User: What is the starting design, and how does it sit on its target?

Advisor: It is an antibody Fv against a bacterial DUF2171 domain-containing protein, possibly one domain of it. Structures and outcomes here are computed, so every verdict reflects a predicted interface rather than a measured affinity.

Target: MREQIDIGYQTFVSDGDDAFGAIREVSADSLVVYVENAGDFHVPLDAVEAVHFQKVIFDCGKLDRRLREAIGHAHDAESRP

Starting Fv: VH: QVQLKESGPGLVAPSQSLSITCTVSGFSLSKYAINWVRQPPGKGLEWLGMIKGDGSTNYNSALKSRLSISKDNSKSQVFLKMNSLHTDDTARYYCARERFLFFDYWGQGTTLTVSS VL: DIQMTQSPASLSASVGETVTITCRASGNIYIDLAWYQQKQGKSPQLLVYYNKVLHDGVPSRFSGSGSGTQYSLKINSLQPEDFGSYYCQHIDYNPSTFGGGTKLEIK

Computed backbone of the complex, before any changes:
Amino acid sequence: MREQIDIGYQTFVSDGDDAFGAIREVSADSLVVYVENAGDFHVPLDAVEAVHFQKVIFDCGKLDRRLREAIGHAHDAESRP
Amino acid sequence: QVQLKESGPGLVAPSQSLSITCTVSGFSLSKYAINWVRQPPGKGLEWLGMIKGDGSTNYNSALKSRLSISKDNSKSQVFLKMNSLHTDDTARYYCARERFLFFDYWGQGTTLTVSS
Amino acid sequence: DIQMTQSPASLSASVGETVTITCRASGNIYIDLAWYQQKQGKSPQLLVYYNKVLHDGVPSRFSGSGSGTQYSLKINSLQPEDFGSYYCQHIDYNPSTFGGGTKLEIK
């Protein structure tokens, strides 16, 4: 898992949405993710559902409540006027 | 498509105030920070300040006493106000969207000339 | 306050050459470095963020590297469209600072 994730990979909860953040740091059992407009969050690696094409997709059910709330606000910004 | 466009007065006399509007499209101001950067003719880039999605601001400490950044999320507009203009404030003024802490989209810029 | 010292201030090179532009930070900035290209009369455009990550659509002949206080932008096999000015930028959660710029002229 760590070998497939690198700094700068964009982060998603659904492959079809725009990214909510980017990987800032990769550790043995966790990631640091910058979430747009909300700052850095520590995320356990076991919350990663898939990694492909420089994208990290998380299992939303494995994310803590503060992170899920921050992600929800980031996704609202993707709507076109 | 993400777009930003600055509009301003063009020419302003010294000691007056500047107001420049950045109009954005393709994203929500409630979710992305907007940064202001200026560039005097023939010179480099100078960061002025920013406004976050939640409305909080940070300013270049050298200019903080003269700067104010605000926005109207519903109109997709960000406003830069600078008081007590000097001829040294002559520059091209840009707004830029912050993504992942860096500026991924820039407006075309608008030129301000401070001259009597 | 982090200061960014960029060098050289100007650089001339021929098409096909490899060039390197450097930025020195006054303190450790980790990965919080970006590079921008500005062609004459145009807005800056993001090339590299987080030190080494290429922005979408940036050709692979561009690469960023470095750590601590020393960072570089390398342009392999220089093309005519690469001339212009280049700026490094430091930003984390504090006020942003730009390097002084490097003007790249094609011989």

Numbering is sequential along each chain. Residues marked VH or VL are the binder's; all others are the target's.

In CDR-H3, VH Phe100 lies against strand residues Gln10, Gly21 and Ala22, its backbone hydrogen-bonding to Glu36. VH Leu101 meets Tyr34, and VH Arg99 pairs with Asp18. VH Lys31 reaches helical Ala74.

Arg24 rests against VL Ile31 and forms a salt bridge with VL Asp32. VL Tyr50 covers Ile7, Ala22 and Arg24, while VL Tyr49 and VL Val53 meet Gly8. VL Tyr93 contacts Tyr34 and Asp40. This design is the initial baseline.

User: What happens with VH Tyr32Leu and VL Tyr93Glu?

Advisor: Predicted binding is essentially unchanged, so the baseline stays. In CDR-H1, VH Tyr32 only grazes Asp18 and Asn37, whereas leucine settles against Glu36. In CDR-L3, glutamate loses the tyrosine's hydrogen bond to Asp40 and most of its contact with Tyr34. CDR-H3 gains contacts with Ala19 and Phe20, so gains and losses may cancel.

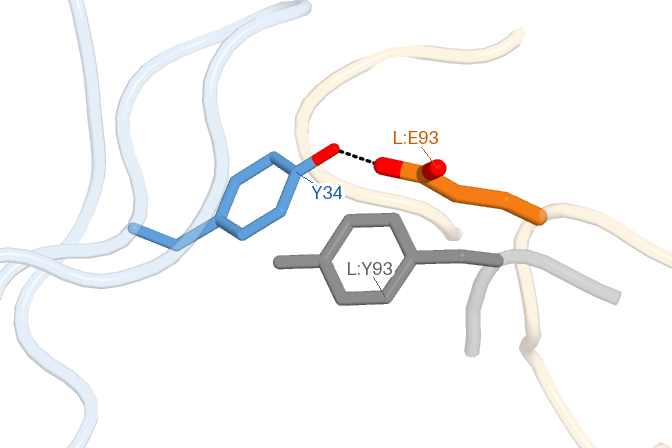
VL Tyr93Glu beside Tyr34, with the old side chain gray, the new one orange and target residues blue. Here and below, any dashes link polar atoms that lie close in one sampled model; a bond that most other predictions lack is treated as absent in the text.

User: How about VH Leu101Pro with VL Tyr50Gly?

Advisor: This mutant is predicted to bind far worse and has no reliable placement. Glycine removes the CDR-L2 ring covering Ile7, Ala22 and Arg24. Proline replaces the leucine against Tyr34 and constrains the CDR-H3 backbone. Either could be responsible.

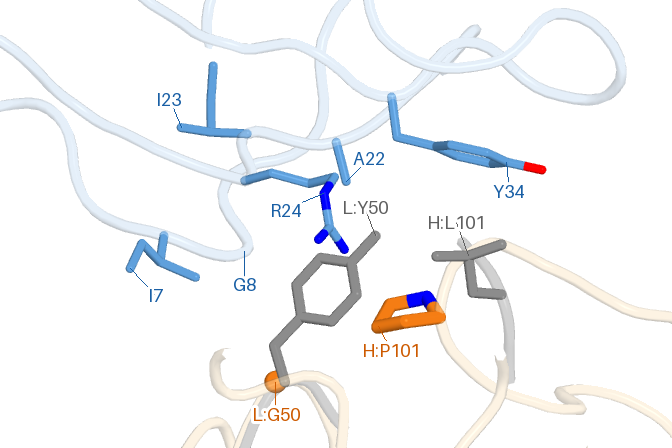
VL Tyr50Gly and VH Leu101Pro with Ile7, Ala22, Arg24 and Tyr34.

User: And VH Gly53Glu with VL Lys52Tyr?

Advisor: It is inferior by the score, with an uncertain pose. VH Gly53 in CDR-H2 only skims Asn37, as VL Lys52 in CDR-L2 does Asp6. Both edits add bulk and make the binder more negative near acidic residues, which may be unfavorable.

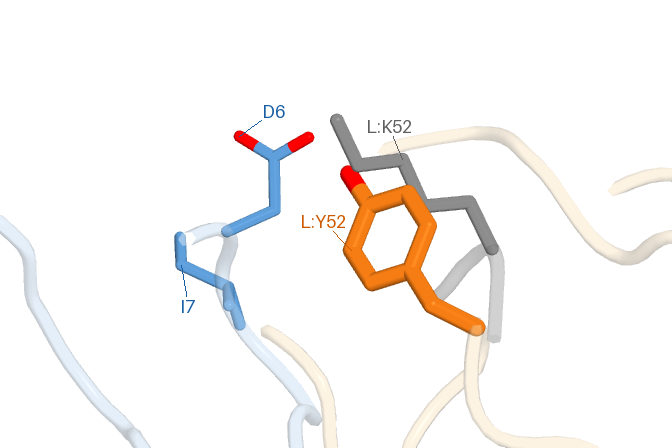
VL Lys52Tyr near Asp6 and Ile7.

User: What do VH Ser28Asn and VH Lys52Leu do?

Advisor: Predicted affinity is much lower, and the model cannot place the Fv confidently. VH Ser28 in CDR-H1 has no lasting contact, and VH Lys52 in CDR-H2 just brushes Asn37. A positive charge is lost, but such faint contacts do not explain the drop.

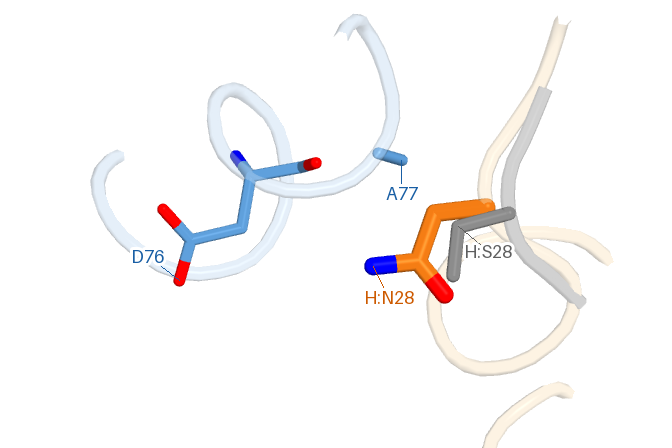
VH Ser28Asn with Asp76 and Ala77.

User: What about VH Gly53Ser and VL Tyr49Leu?

Advisor: By the model, this mutant is far less likely to bind, and no dependable pose emerges. VL Tyr49, a framework residue, hydrogen-bonds to the Gly8 backbone, which leucine's side chain cannot do. Serine adds a hydroxyl near Asn37, and its share of the loss is unknown.

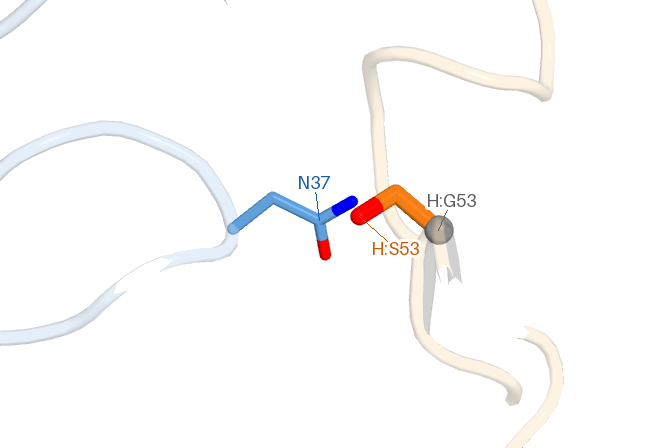
VH Gly53Ser near Asn37.

User: How does VH Gly26Tyr with VL Tyr50Leu fare?

Advisor: Predicted binding is greatly reduced, leaving the pose unresolved. VH Gly26 in CDR-H1 makes no steady contact, though it may matter for loop shape. Leucine keeps VL position 50 hydrophobic but lacks a flat face for Ile7, Ala22 and Arg24. As with glycine there, losing the ring is a plausible cause.

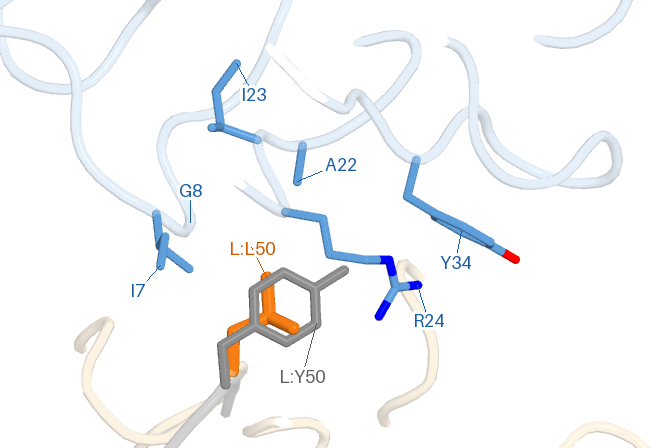
VL Tyr50Leu with Ile7, Ala22 and Arg24.

User: And VH Gly53Ala with VL Tyr30Arg?

Advisor: This mutant is predicted to bind better, and it becomes the baseline. Alanine keeps glycine's light touch on Asn37. In CDR-L1, VL Tyr30 grazes Ile7, Arg24 and Glu25, while arginine grazes only Glu25. Charge attraction may help, though the contacts are too slight to credit either edit.

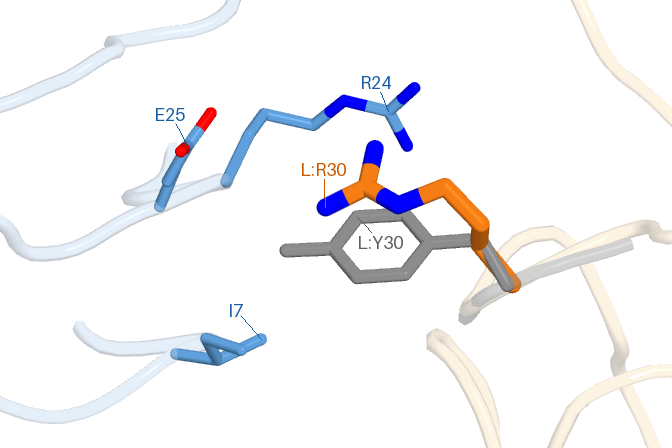
VL Tyr30Arg with Ile7, Arg24 and Glu25.

User: What comes of VH Ser28Ile and VL Asp32Ser?

Advisor: Predicted affinity is lower, so neither edit is kept. VH position 28 stays clear of the target. In CDR-L1, short, neutral serine hardly reaches Arg24, where aspartate forms a salt bridge. That loss is the likelier cause, despite added contacts from VH Phe100 to Tyr34 and Glu36.

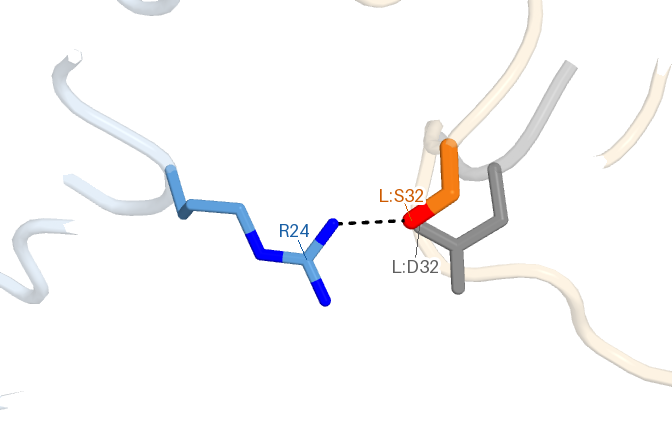
VL Asp32Ser beside Arg24.

User: What about VH Ala33Tyr with VL Ile31Gln?

Advisor: The mutant is far inferior by the score and lacks a trustworthy pose. VH Ala33 in CDR-H1 sits just within reach of Asn37, where a ring might crowd the loop. Glutamine puts a polar group where VL Ile31, in CDR-L1, rests against Ile7 and Arg24.

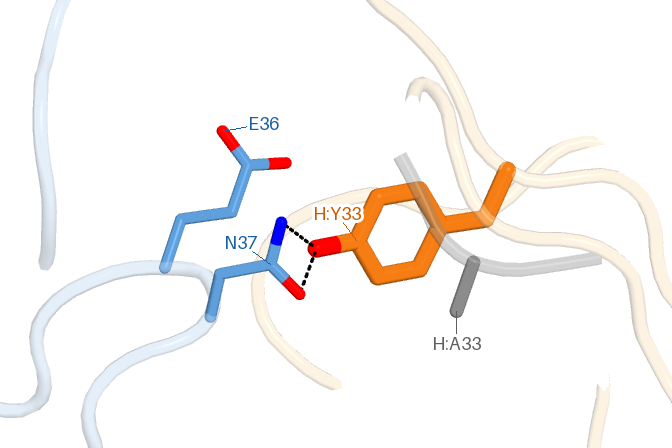
VH Ala33Tyr near Glu36 and Asn37.

User: How do VH Tyr32Leu and VL Tyr93His do?

Advisor: Predicted binding is improved, and both edits join the baseline. Leucine again turns a glancing contact into packing against Glu36, presumably along that side chain's carbon stem. VL Tyr93 by now only skims Arg24 and Asp40, and histidine makes no steady contact. The earlier leucine mutant differs in both partner edit and baseline, so credit remains unsettled.

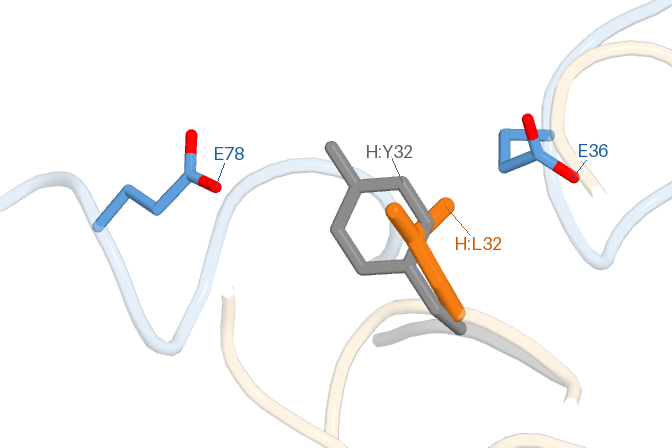
VH Tyr32Leu with Glu36 and Glu78.

User: And VH Ala53Val with VH Phe100Tyr?

Advisor: This mutant is predicted to bind much worse. Valine presses more closely on Asn37. VH Tyr100 keeps Gln10, Gly21, Ala22 and the backbone bond to Glu36, but loses packing with Ala19, Phe20, Tyr34 and Glu36. Its hydroxyl may fit poorly in this snug site, although valine could contribute too.

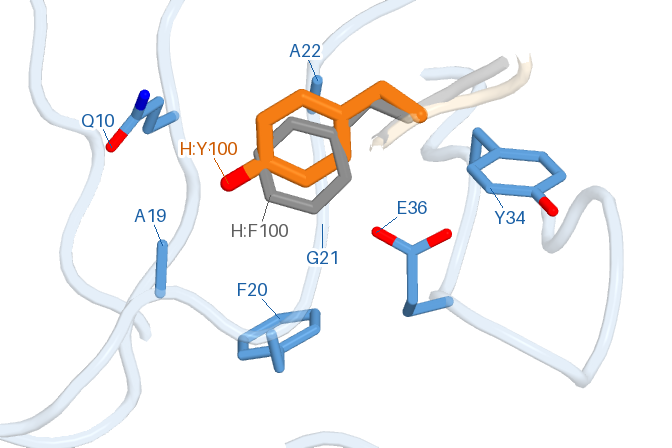
VH Phe100Tyr among Gln10, Ala19, Phe20, Tyr34 and Glu36.

User: What happens with VH Leu32Ile and VL Tyr49Leu?

Advisor: Predicted affinity falls sharply, and the placement becomes uncertain. Isoleucine branches nearer the backbone and may not reproduce leucine's fit against Glu36. VL Tyr49 only brushes Gly8 in this baseline, so if its replacement matters, the reason may be the ring's support of neighboring loops.

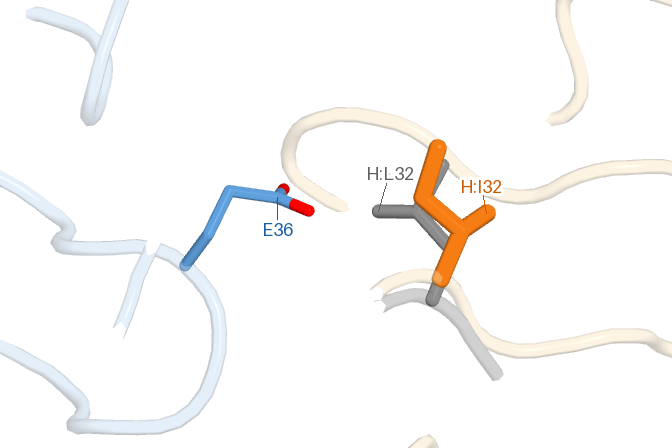
VH Leu32Ile beside Glu36.

User: How about VH Phe100Tyr with VL Val53Phe?

Advisor: It is much less likely to bind, by the model, which finds no convincing pose. The hydroxyl again enters the site around Gly21 and Ala22. In CDR-L2, a large ring replaces the compact valine against Ile7 and Gly8. Crowding at either spot is plausible.

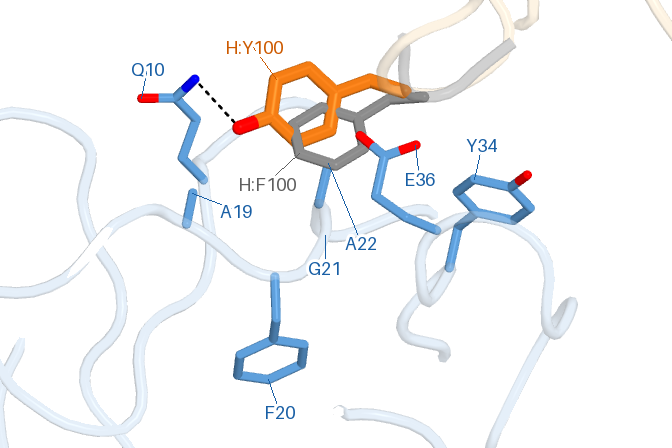
VH Phe100Tyr with Gln10, Gly21, Ala22 and Glu36.

User: What do VH Ser30Thr and VL Pro95Thr give?

Advisor: This mutant is superior by the score and becomes the baseline. VH Ser30 in CDR-H1 has no steady contact, while threonine, a methyl group larger, meets helical Glu78. VL position 95 stays off the target, though removing proline could relax CDR-L3. Neither edit is isolated.

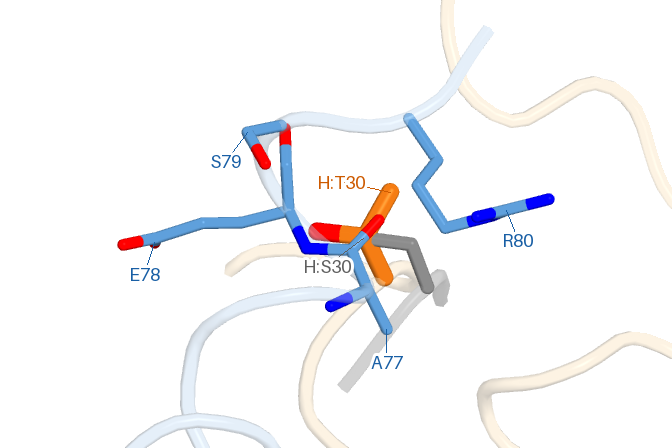
VH Ser30Thr with Ala77, Glu78 and Ser79.

User: And VH Thr30Tyr with VH Phe100Tyr?

Advisor: Predicted binding is reduced. VH position 30 keeps its contact with Glu78. VH Tyr100 picks up Tyr34 but again loses Ala19 and Phe20. The recurring decline points toward the added hydroxyl, although that edit always comes with another.

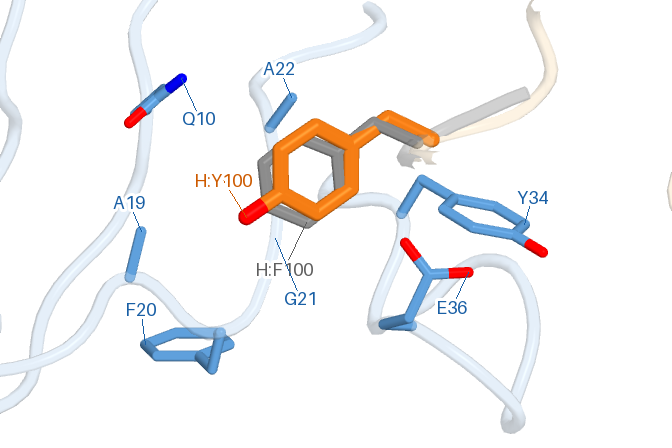
VH Phe100Tyr with Ala19, Phe20, Tyr34 and Glu36.

User: What about VH Ser28Gly with VH Lys31Arg?

Advisor: Predicted affinity is about level, so the baseline stands. Glycine brings a faint contact with Ser79. In CDR-H1, arginine retains lysine's backbone hydrogen bond to Asn37, adds a salt bridge with Asp18 and reaches Ala77 and Glu78. Exposed charge pairs may gain little over contact with water.

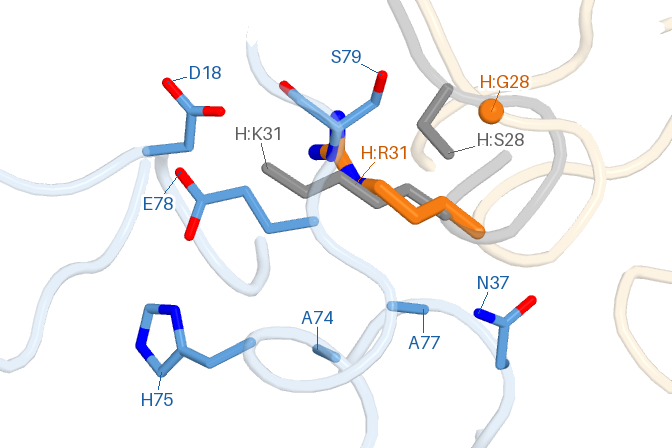
VH Lys31Arg and VH Ser28Gly with Asp18, Asn37, Glu78 and Ser79.

User: How do VH Thr30Ala and VH Lys31Gln fare?

Advisor: Predicted binding is virtually unchanged, and the baseline stays. Alanine gives up Glu78, while glutamine preserves the backbone bond to Asn37. Neither the threonine contact nor the lysine charge appears essential, which cautions against crediting the earlier gain to threonine's touch on Glu78.

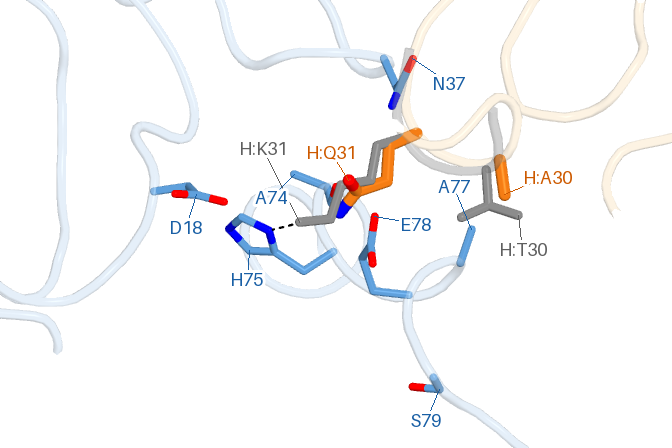
VH Lys31Gln and VH Thr30Ala with Asp18, Asn37 and Glu78.

User: And VL Ile31Met with VL Tyr49Ile?

Advisor: This mutant is predicted to bind far worse. Flexible methionine loses isoleucine's packing against Arg24, and VL Ile49 loses the tyrosine's light contact with Gly8. Both positions may depend on shape more than hydrophobicity alone.

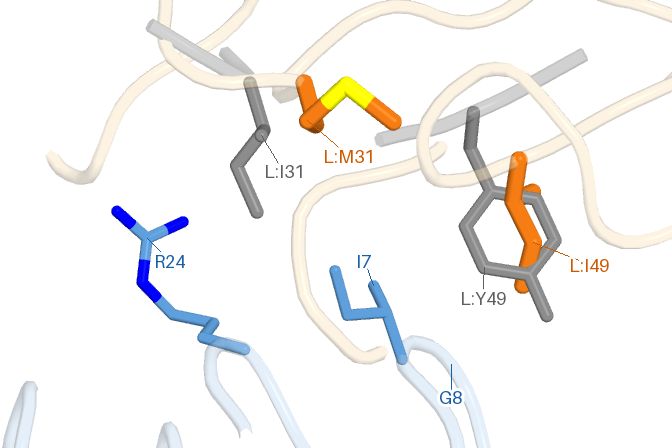
VL Ile31Met and VL Tyr49Ile with Ile7, Gly8 and Arg24.

User: Which design comes out best overall?

Advisor: The baseline carrying VH Ser30Thr, VH Tyr32Leu, VH Gly53Ala, VL Tyr30Arg, VL Tyr93His and VL Pro95Thr. It is predicted to bind far better than the start, with a moderately confident interface. In this complex, VL Arg30 forms a salt bridge with Glu25, and VL His93 hydrogen-bonds to Tyr34 and lies against Asn37.

Final Fv: VH: QVQLKESGPGLVAPSQSLSITCTVSGFSLTKLAINWVRQPPGKGLEWLGMIKADGSTNYNSALKSRLSISKDNSKSQVFLKMNSLHTDDTARYYCARERFLFFDYWGQGTTLTVSS VL: DIQMTQSPASLSASVGETVTITCRASGNIRIDLAWYQQKQGKSPQLLVYYNKVLHDGVPSRFSGSGSGTQYSLKINSLQPEDFGSYYCQHIDHNTSTFGGGTKLEIK

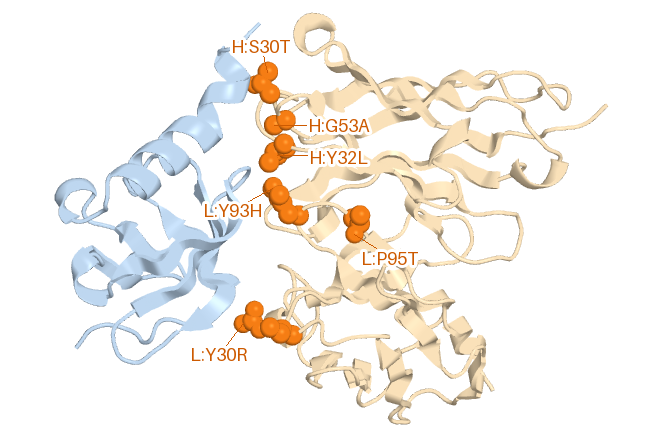
The whole final complex, with the target pale blue, the binder pale orange and side chains that differ from the start as orange spheres.

User: What does this target want from a binder?

Advisor: The predictions favor close-fitting hydrophobic side chains over its strands, though paired edits make each assignment an inference. VH Phe100 is central, covering Gln10 and Ala19 through Ala22, with VH Leu101 against Tyr34 and VH Leu32 against Glu36. Around Ile7, Gly8 and Arg24, they favor rings at VL Tyr49 and VL Tyr50, with branched VL Ile31 and VL Val53.

Complementary charges complete the site: VL Asp32 for Arg24 and VL Arg30 for Glu25. VH positions 30 and 31 tolerate some variation, and alanine suits VH position 53.

The predictions argue against tyrosine at VH position 100, aliphatic replacements for those VL tyrosines, removing the Arg24 salt bridge and, more tentatively, adding bulk beside Asn37.